# Designing a minibinder for a Paenibacillus DUF4825 protein

A tryptophan, its broad ring offering a platform for nonpolar side chains, stands out on one strand of this binding site. The target is a DUF4825 domain-containing protein from Paenibacillus, and the binder has 79 residues. Every complex described here is a computer model, and every outcome a prediction rather than a measurement.

Target sequence: MLLLIIVAGCSSPSKEIDPIQRLKKYDTAQEAILQYVKSYHMTGPVAQISTGNEDRQLVFTESSKRTYSIGELLEVEGQYAVAKLSADVRLSELAWAKWSFPTLDEQEYTITISDEEEPDSAQYMKEFGLYVHVSDIPNDNNILTTSPNIINFYNSIEVEE

Starting binder: NTVYVSLLPTEPAIIKLAFKDGTFVVVENRDGRVRIDVGDRAAVEAAGSPDDVPALQRVTLELDEDNTRVDFDPPPLPR

Predicted starting complex, target first:
């Protein structure tokens, strides 16, 4: 069976302006997340993930059916913003997917999603029907490694209605 | 099977995908050179790492002044 892979890379133009300063800010985290979801037309579940690492907050979304993306929730001078960190990853017939992404301050994290139970301490997120694991160990090539899951807890965010 | 990955904001990036049909895919972006290795999931999982198993197919994209160059190893069958 032929496997067709489409990779649309982000061009890496030099940025003259701090990306954090370009983000729209909102008075609350919930408002920032809702506007992020609205601006990207995301139609599926939304989760705010609290990591145990440096108060890092991630926004995990199903942007369309079986298609997932990761954002970062930031607090800047008492206001909140969400930055999209990754493009969409589609889980058509995947058992699991594992990839890394940087935050805007260039801290690298690795996420693994699976609709099969992983042997490690993955967090089941029932709203997505997925086991989710996040680590701060970048791109470990050993697919059987047991790195600590840094997800501390997550909250499902109700979007509209 | 189709995999869509767009807007990789940083380099290098390594993405590992295990398909239910037994396909395993590694996508690596290094300084504008994208390598896609297609292999056998069971073999990769038995080895514990995709680095220890030869890829069944490798696709390389090279982004430069001439847009994109694509190279297949082995070459695809003629249509």
């Amino acid at each position: 069976m032929l496997l067709l892979i489409i990779v649309a890379g982000c061009s890496s133009p030099s940025k003259e302006i701090d990306p954090i300063q370009r983000l729209k800010k909102y008075d609350t985290a919930q408002e920032a997340i809702l506007q992020y979801v609205k601006s990207y037309h995301m139609t599926g579940p939304v989760a705010q993930i609290s990591t145990g690492n440096e108060d890092r907050q991630l926004v995990f979304t199903e942007s369309s059916k079986r298609t997932y993306s990761i954002g970062e929730l930031l607090e800047v001078e008492g206001q909140y913003a969400v930055a999209k960190l990754s493009a969409d990853v589609r889980l058509s017939e995947l058992a699991w997917a594992k990839w890394s992404f940087p935050t805007l301050d260039e801290q690298e994290y690795t996420i693994t999603i699976s609709d099969e139970e992983e042997p490690d301490s993955a967090q089941y997120m029932k709203e997505f029907g997925l086991y989710v694991h996040v680590s701060d160990i970048p791109n470990d090539n050993n697919i059987l490694t047991t790195s600590p899951n840094i997800i501390n807890f997550y909250n499902s965010i109700e979007v509209e209605e | 099977n189709t995999v869509y990955v767009s807007l990789l904001p940083t380099e290098p990036a390594i993405i590992k995908l295990a398909f239910k049909d037994g396909t395993f895919v590694v996508v690596e972006n290094r300084d504008g050179r994208v390598r896609i290795d297609v292999g056998d999931r069971a073999a990769v999982e038995a080895a514990g790492s995709p680095d220890d198993v030869p890829a069944l197919q490798r696709v390389t994209l090279e982004l430069d002044e001439d847009n994109t160059r694509v190279d297949f190893d082995p070459p695809p069958l003629p249509r």

Initially, the binder's first strand pairs with the target's N-terminal segment, while its second runs alongside target A95 to K98, past that tryptophan, W96. Each candidate makes one replacement in the template, the best design so far.

## The first strand and the binder's loops

Problem: Binder E11 sits in a loop with no steady target contact. What does E11→Q do?

Solution: It is predicted to improve binding and becomes the template. Q11 grazes target L85 and P102, where an uncharged but polar amide may fit better than an acid. The first strand also gives up backbone hydrogen bonds to target L4 and I6 and forms new ones, binder Y4 to target R90 and binder S6 to target D88.

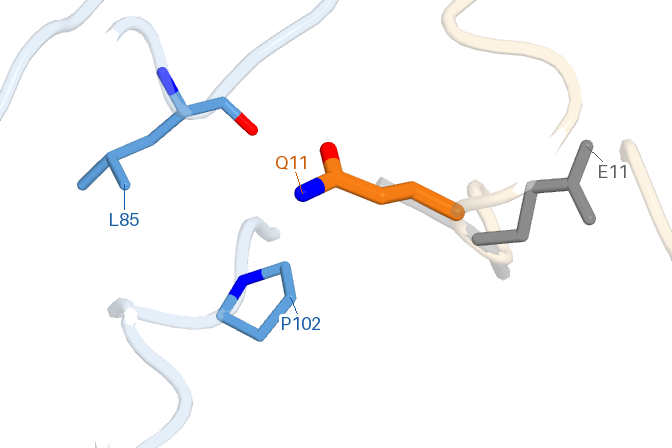
E11→Q near target L85 and P102, with the old binder overlaid on the new pose, the old side chain gray, the new one orange and target residues blue. In every panel, a dashed line is a polar contact in that particular model; the text goes by what most predictions agree on, which may be fewer bonds.

Problem: Binder P50, in a loop, brushes target N141 and I143. How does P50→K fare?

Solution: The modelled interaction gets far weaker. K50 gains a backbone hydrogen bond and packing with target N141, but the binder moves and loses its bonds to target R90 and D88. Proline's rigidity may hold this loop in shape.

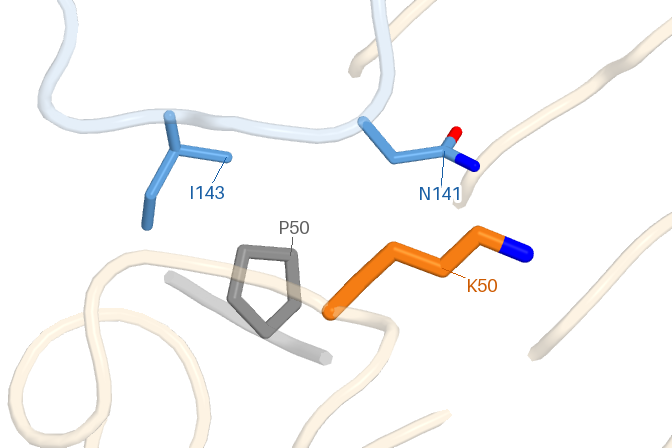
P50→K beside target N141 and I143.

Problem: On the first strand, binder L7 only skims target A87. What follows from L7→I?

Solution: This candidate is less likely to bind, by the model. The binder repositions, with I7 resting on target V7. Branching next to the backbone may fit poorly here.

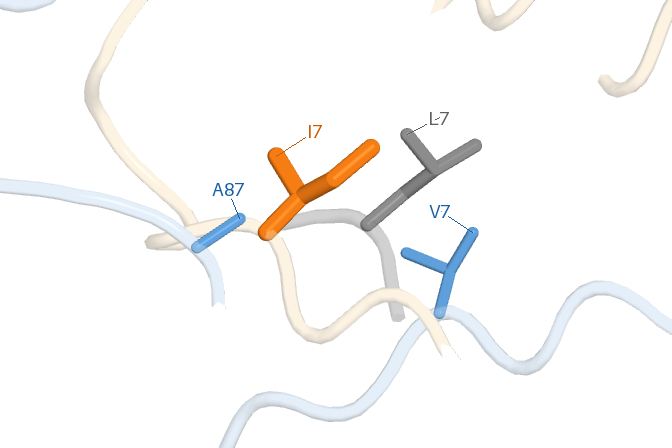
L7→I with target V7 and A87.

Problem: Binder loop residue K20 bonds to the backbone of target E93, lies against L94 and A95, and forms a salt bridge with D115. What about K20→R?

Solution: Expect a much weaker binder. R20 keeps the salt bridge but loses the A95 contact and lies near the target's positive R66. The first strand drifts toward the target's N-terminus. Arginine's larger head may be hard to accommodate beside a like charge.

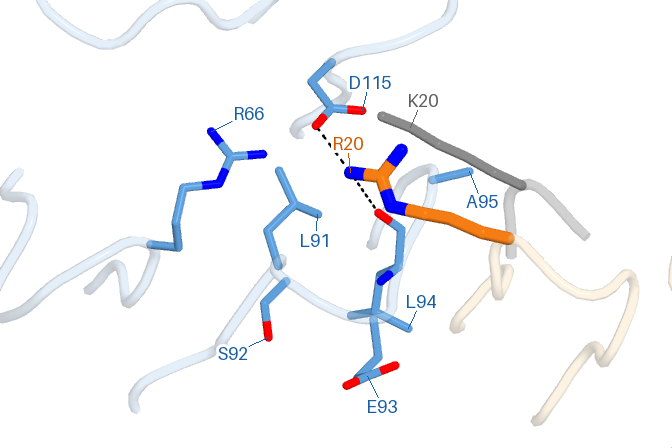
K20→R among target R66, E93, L94, A95 and D115.

## The two pairing strands

Problem: Binder K16, on the second strand, pairs with the backbone of target K98 and hydrogen-bonds to N139 and D140. What happens with K16→L?

Solution: Predicted binding is about unchanged, so the template stays. L16 keeps the backbone pairing and settles against target W96, K98 and N141, perhaps offsetting the lost polar bonds.

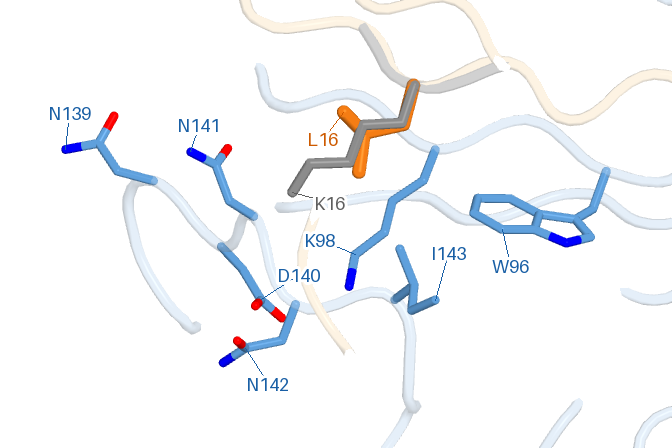
K16→L near target W96, K98 and N139 to I143.

Problem: Binder L7 still has just its light touch on target A87. How does L7→F compare?

Solution: It is predicted to impair binding. F7 meets target I6 in an altered pose, while the bond to target R90 and binder I15's contact with target V89 disappear. The ring may be too bulky.

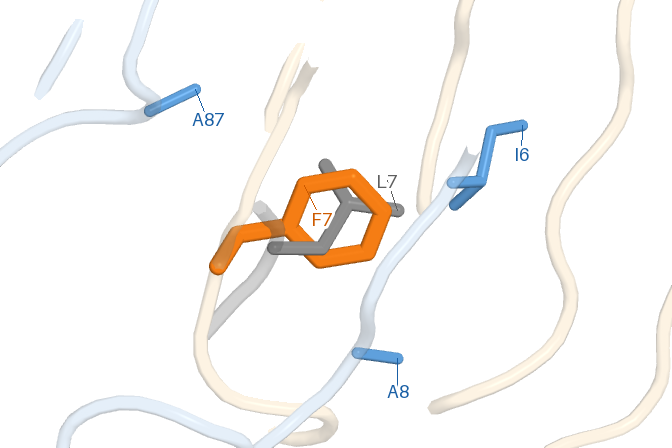
L7→F with target I6, A8 and A87.

Problem: Near the binder's N-terminus, T2 makes a backbone hydrogen bond to target E93. What comes of T2→R?

Solution: The modelled interaction gets stronger, and this candidate takes over as template. R2 lies against target E93. Opposite charges may help, although no salt bridge appears.

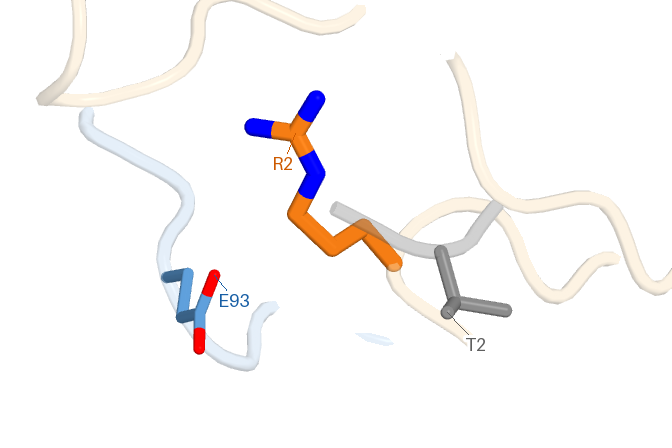
T2→R beside target E93.

Problem: Binder V5, on the first strand, lightly touches target A87 and D88. What does V5→Y bring?

Solution: By the model, binding is far less likely. Y5 only grazes target I5 and I6, and the displaced binder loses its bonds to target R90 and D88. Tyrosine probably needs more room than this pairing allows.

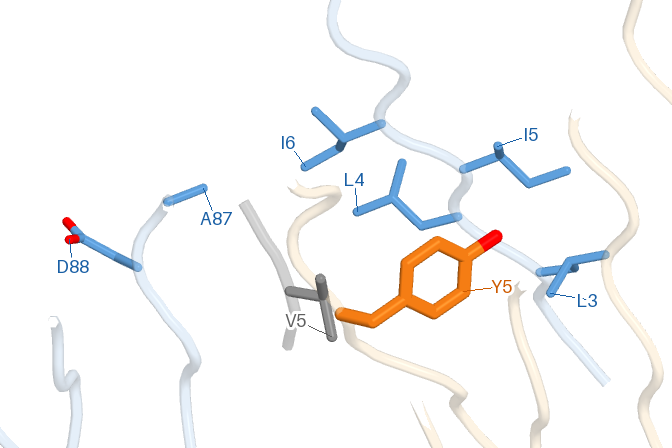
V5→Y with target L3 to I6, A87 and D88.

## Around the target's tryptophan

Problem: Binder F19, on the second strand, rests on target E93 and L94. How does F19→L perform?

Solution: Predicted binding holds about level, and the template keeps F19. Leucine still reaches target L94, suggesting that nonpolar contact matters more than aromaticity.

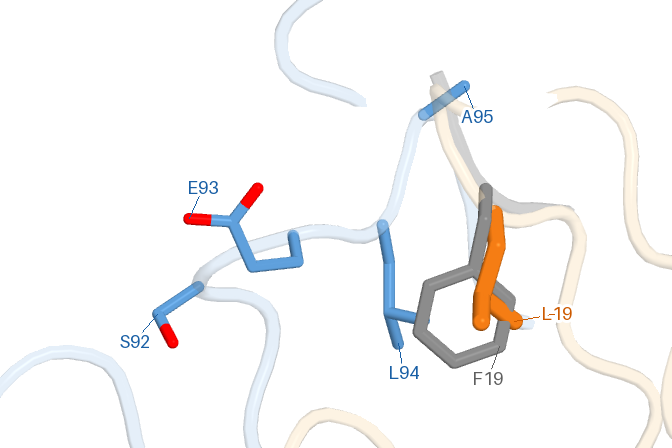
F19→L beside target S92 to A95.

Problem: Binder K16 now bonds to the backbones of target K98 and D140 and leans on N141. What is the effect of K16→F?

Solution: The candidate is expected to be a weaker binder. F16 spreads across target W96, K98, N139 to N141 and I143, but loses the D140 bond. The pose changes, costing binder R2 its contact and Y4 its bond to target R90. The added packing apparently cannot compensate.

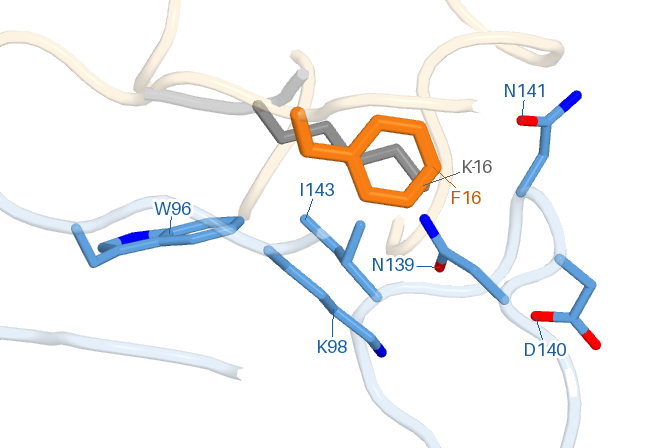
K16→F among target W96, K98, N139 to N141 and I143.

Problem: With binder K16 making those same contacts, what does K16→L do in the template carrying R2?

Solution: This time the modelled interaction weakens. L16 packs as before, but the binder slips, losing the same R2 and Y4 interactions. A replacement's effect seems to depend on the rest of the binder.

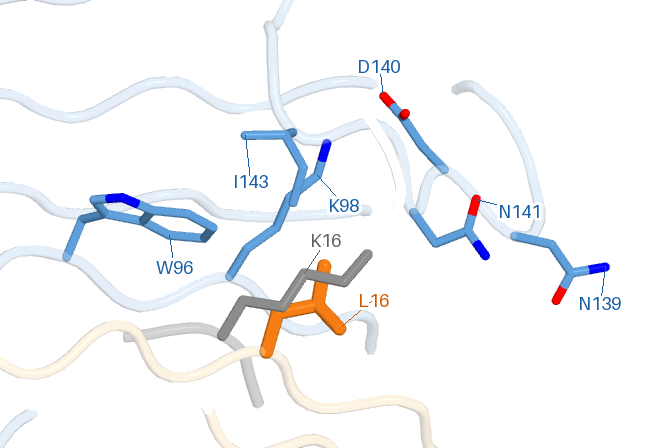
K16→L with target W96, K98, N139 to N141 and I143.

Problem: Binder A18, on the second strand, pairs with the backbones of target A95 and W96 and touches the tryptophan. How does A18→N turn out?

Solution: It is predicted to impair binding greatly. N18 retains those contacts, yet the binder moves and Y4 leaves target R90. A larger, polar side chain probably sits badly against the ring.

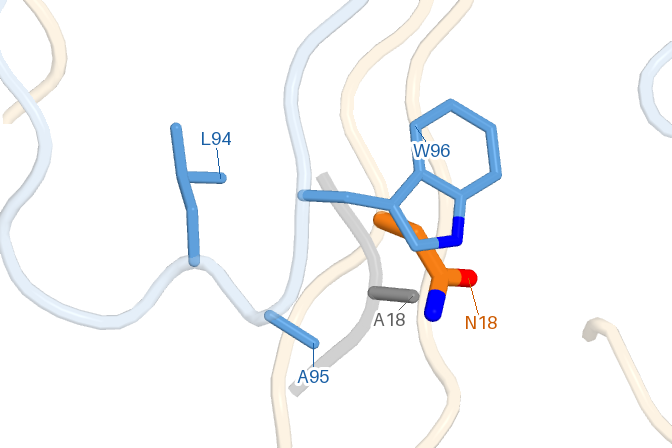
A18→N beside target L94, A95 and W96.

## The first strand and the following loop

Problem: Binder S6 lies against target D88 and pairs with its backbone. What results from S6→R?

Solution: This is expected to be a stronger binder and is the new template. R6 keeps both contacts, and its charge may complement the aspartate, though without a salt bridge. Binder L8 and Q11 now pack on target S86 and P102, respectively, while binder R41 loses its salt bridge to target E116.

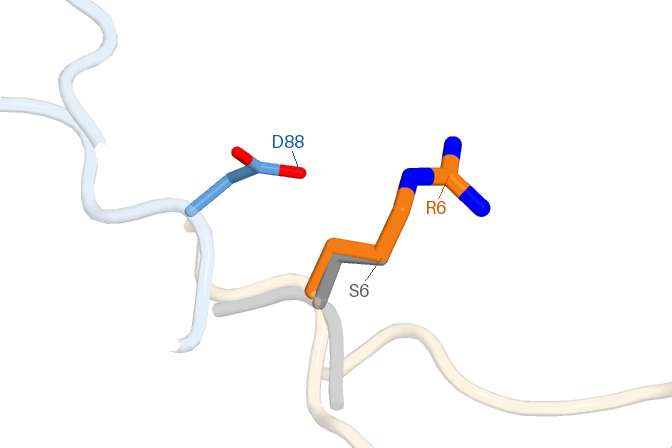
S6→R beside target D88.

Problem: Binder L7 continues to skim target A87. What does L7→I do next to R6?

Solution: The model makes binding much less likely. I7 finds no steady partner, and the bonds to target R90 and D88 break as the binder moves. Leucine may matter for positioning the strand, despite touching so little.

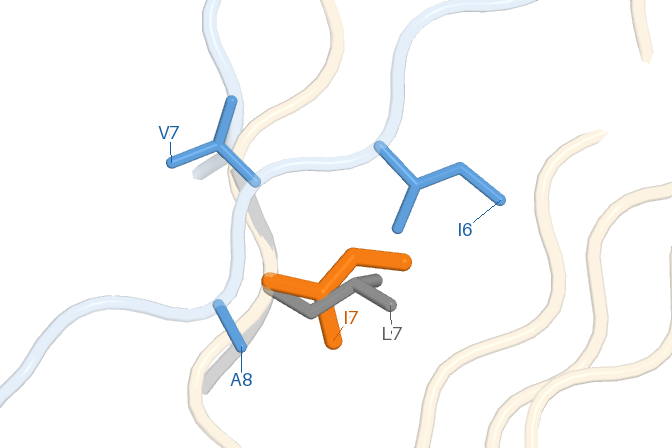
L7→I with target I6, V7 and A8.

Problem: Binder Q11 now hydrogen-bonds to the backbone of target L85 and rests on P102. What about Q11→M?

Solution: The modelled interaction becomes much weaker. M11 hardly reaches target P102, and binder L8 leaves target S86. Methionine lacks the amide for the L85 bond, a plausible cause.

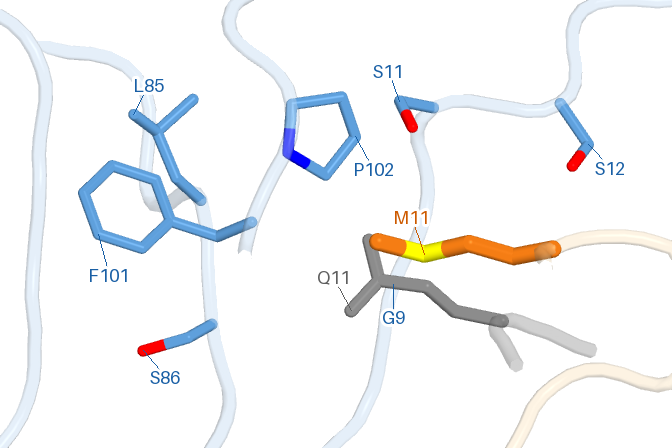
Q11→M near target L85, S86, F101 and P102.

## The binder's outlying positions and nonpolar contacts

Problem: Binder D71, on the sixth strand, has no steady target contact. What follows from D71→E?

Solution: A large loss of binding is predicted. E71 has no steady partner either, yet the pose changes and the bonds to target R90 and D88 go. Local contacts do not explain this.

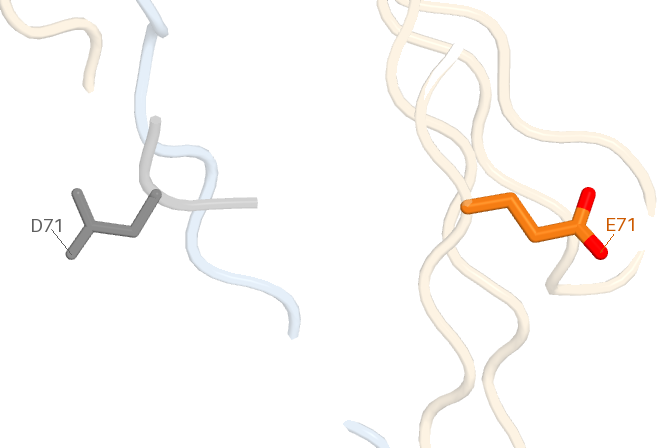
D71→E, with no target residue close enough to draw.

Problem: Binder Q11 still engages target L85 and P102. How does Q11→L fare?

Solution: A far weaker binder is expected. L11 keeps the P102 packing but loses the L85 bond, and the first strand moves to the target's N-terminal segment. As with methionine, the missing amide is the likely reason.

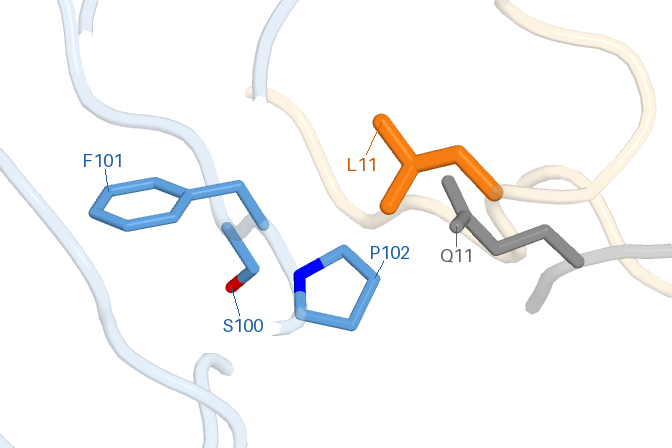
Q11→L near target S100, F101 and P102.

Problem: Binder F24, on the third strand, lies against target W96. What happens with F24→L?

Solution: Predicted binding scarcely changes, and F24 is retained. L24 also covers the tryptophan, so an aliphatic side chain seems sufficient.

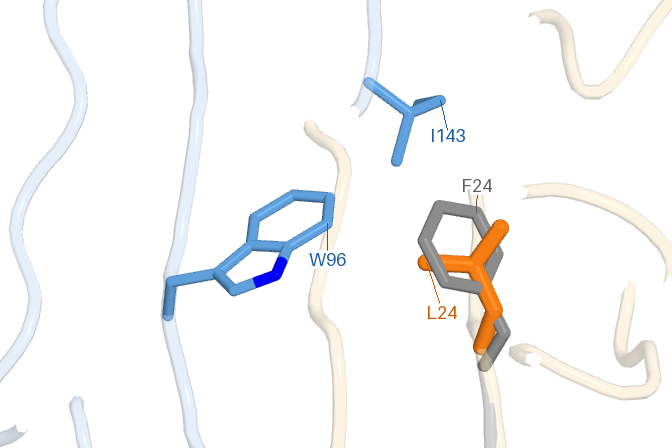
F24→L with target W96 and I143.

## The whole interface

The best design carries E11→Q/T2→R/S6→R. It is predicted to bind far better than the starting binder, with a confidently modelled interface.

Final binder: NRVYVRLLPTQPAIIKLAFKDGTFVVVENRDGRVRIDVGDRAAVEAAGSPDDVPALQRVTLELDEDNTRVDFDPPPLPR

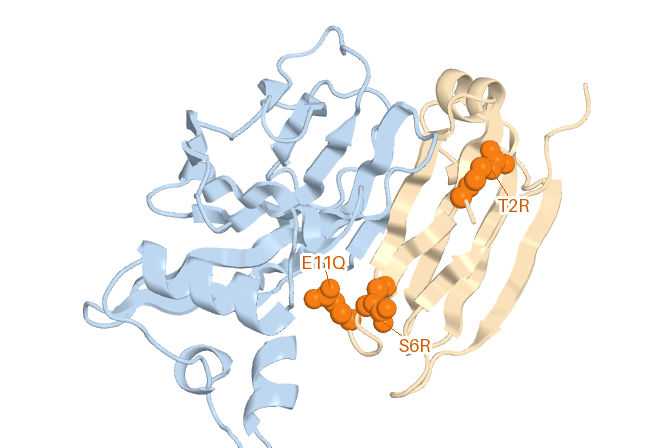
The final complex, with the target pale blue, the binder pale orange and the side chains that differ from the start as orange spheres.

The predictions favor a binder that pairs with two target strands: binder Y4 and R6 with target R90 and D88, and binder K16 and A18 with target A95 to K98. Most weaker candidates lose the R90 bond, even when they gain contacts elsewhere.

On the polar side, they favor binder Q11 for the backbone of target L85, K20 for target D115, and K16 near target N141. Arginine is preferred at binder positions 6 and 2, though R2 has no steady contact in the final model.

On the nonpolar side, target W96 is matched by the binder's small A18 and by phenylalanine or leucine at 24. Either also serves at binder position 19, against target L94. Binder I15, L17 and V44, never varied, cover target V89, W99, L94, A97 and I143.

In the binder, the models argue against a ring at 5, isoleucine or phenylalanine at 7, nonpolar residues at 11 or 16, asparagine at 18, and even the conservative K20→R and D71→E. They also favor keeping P50.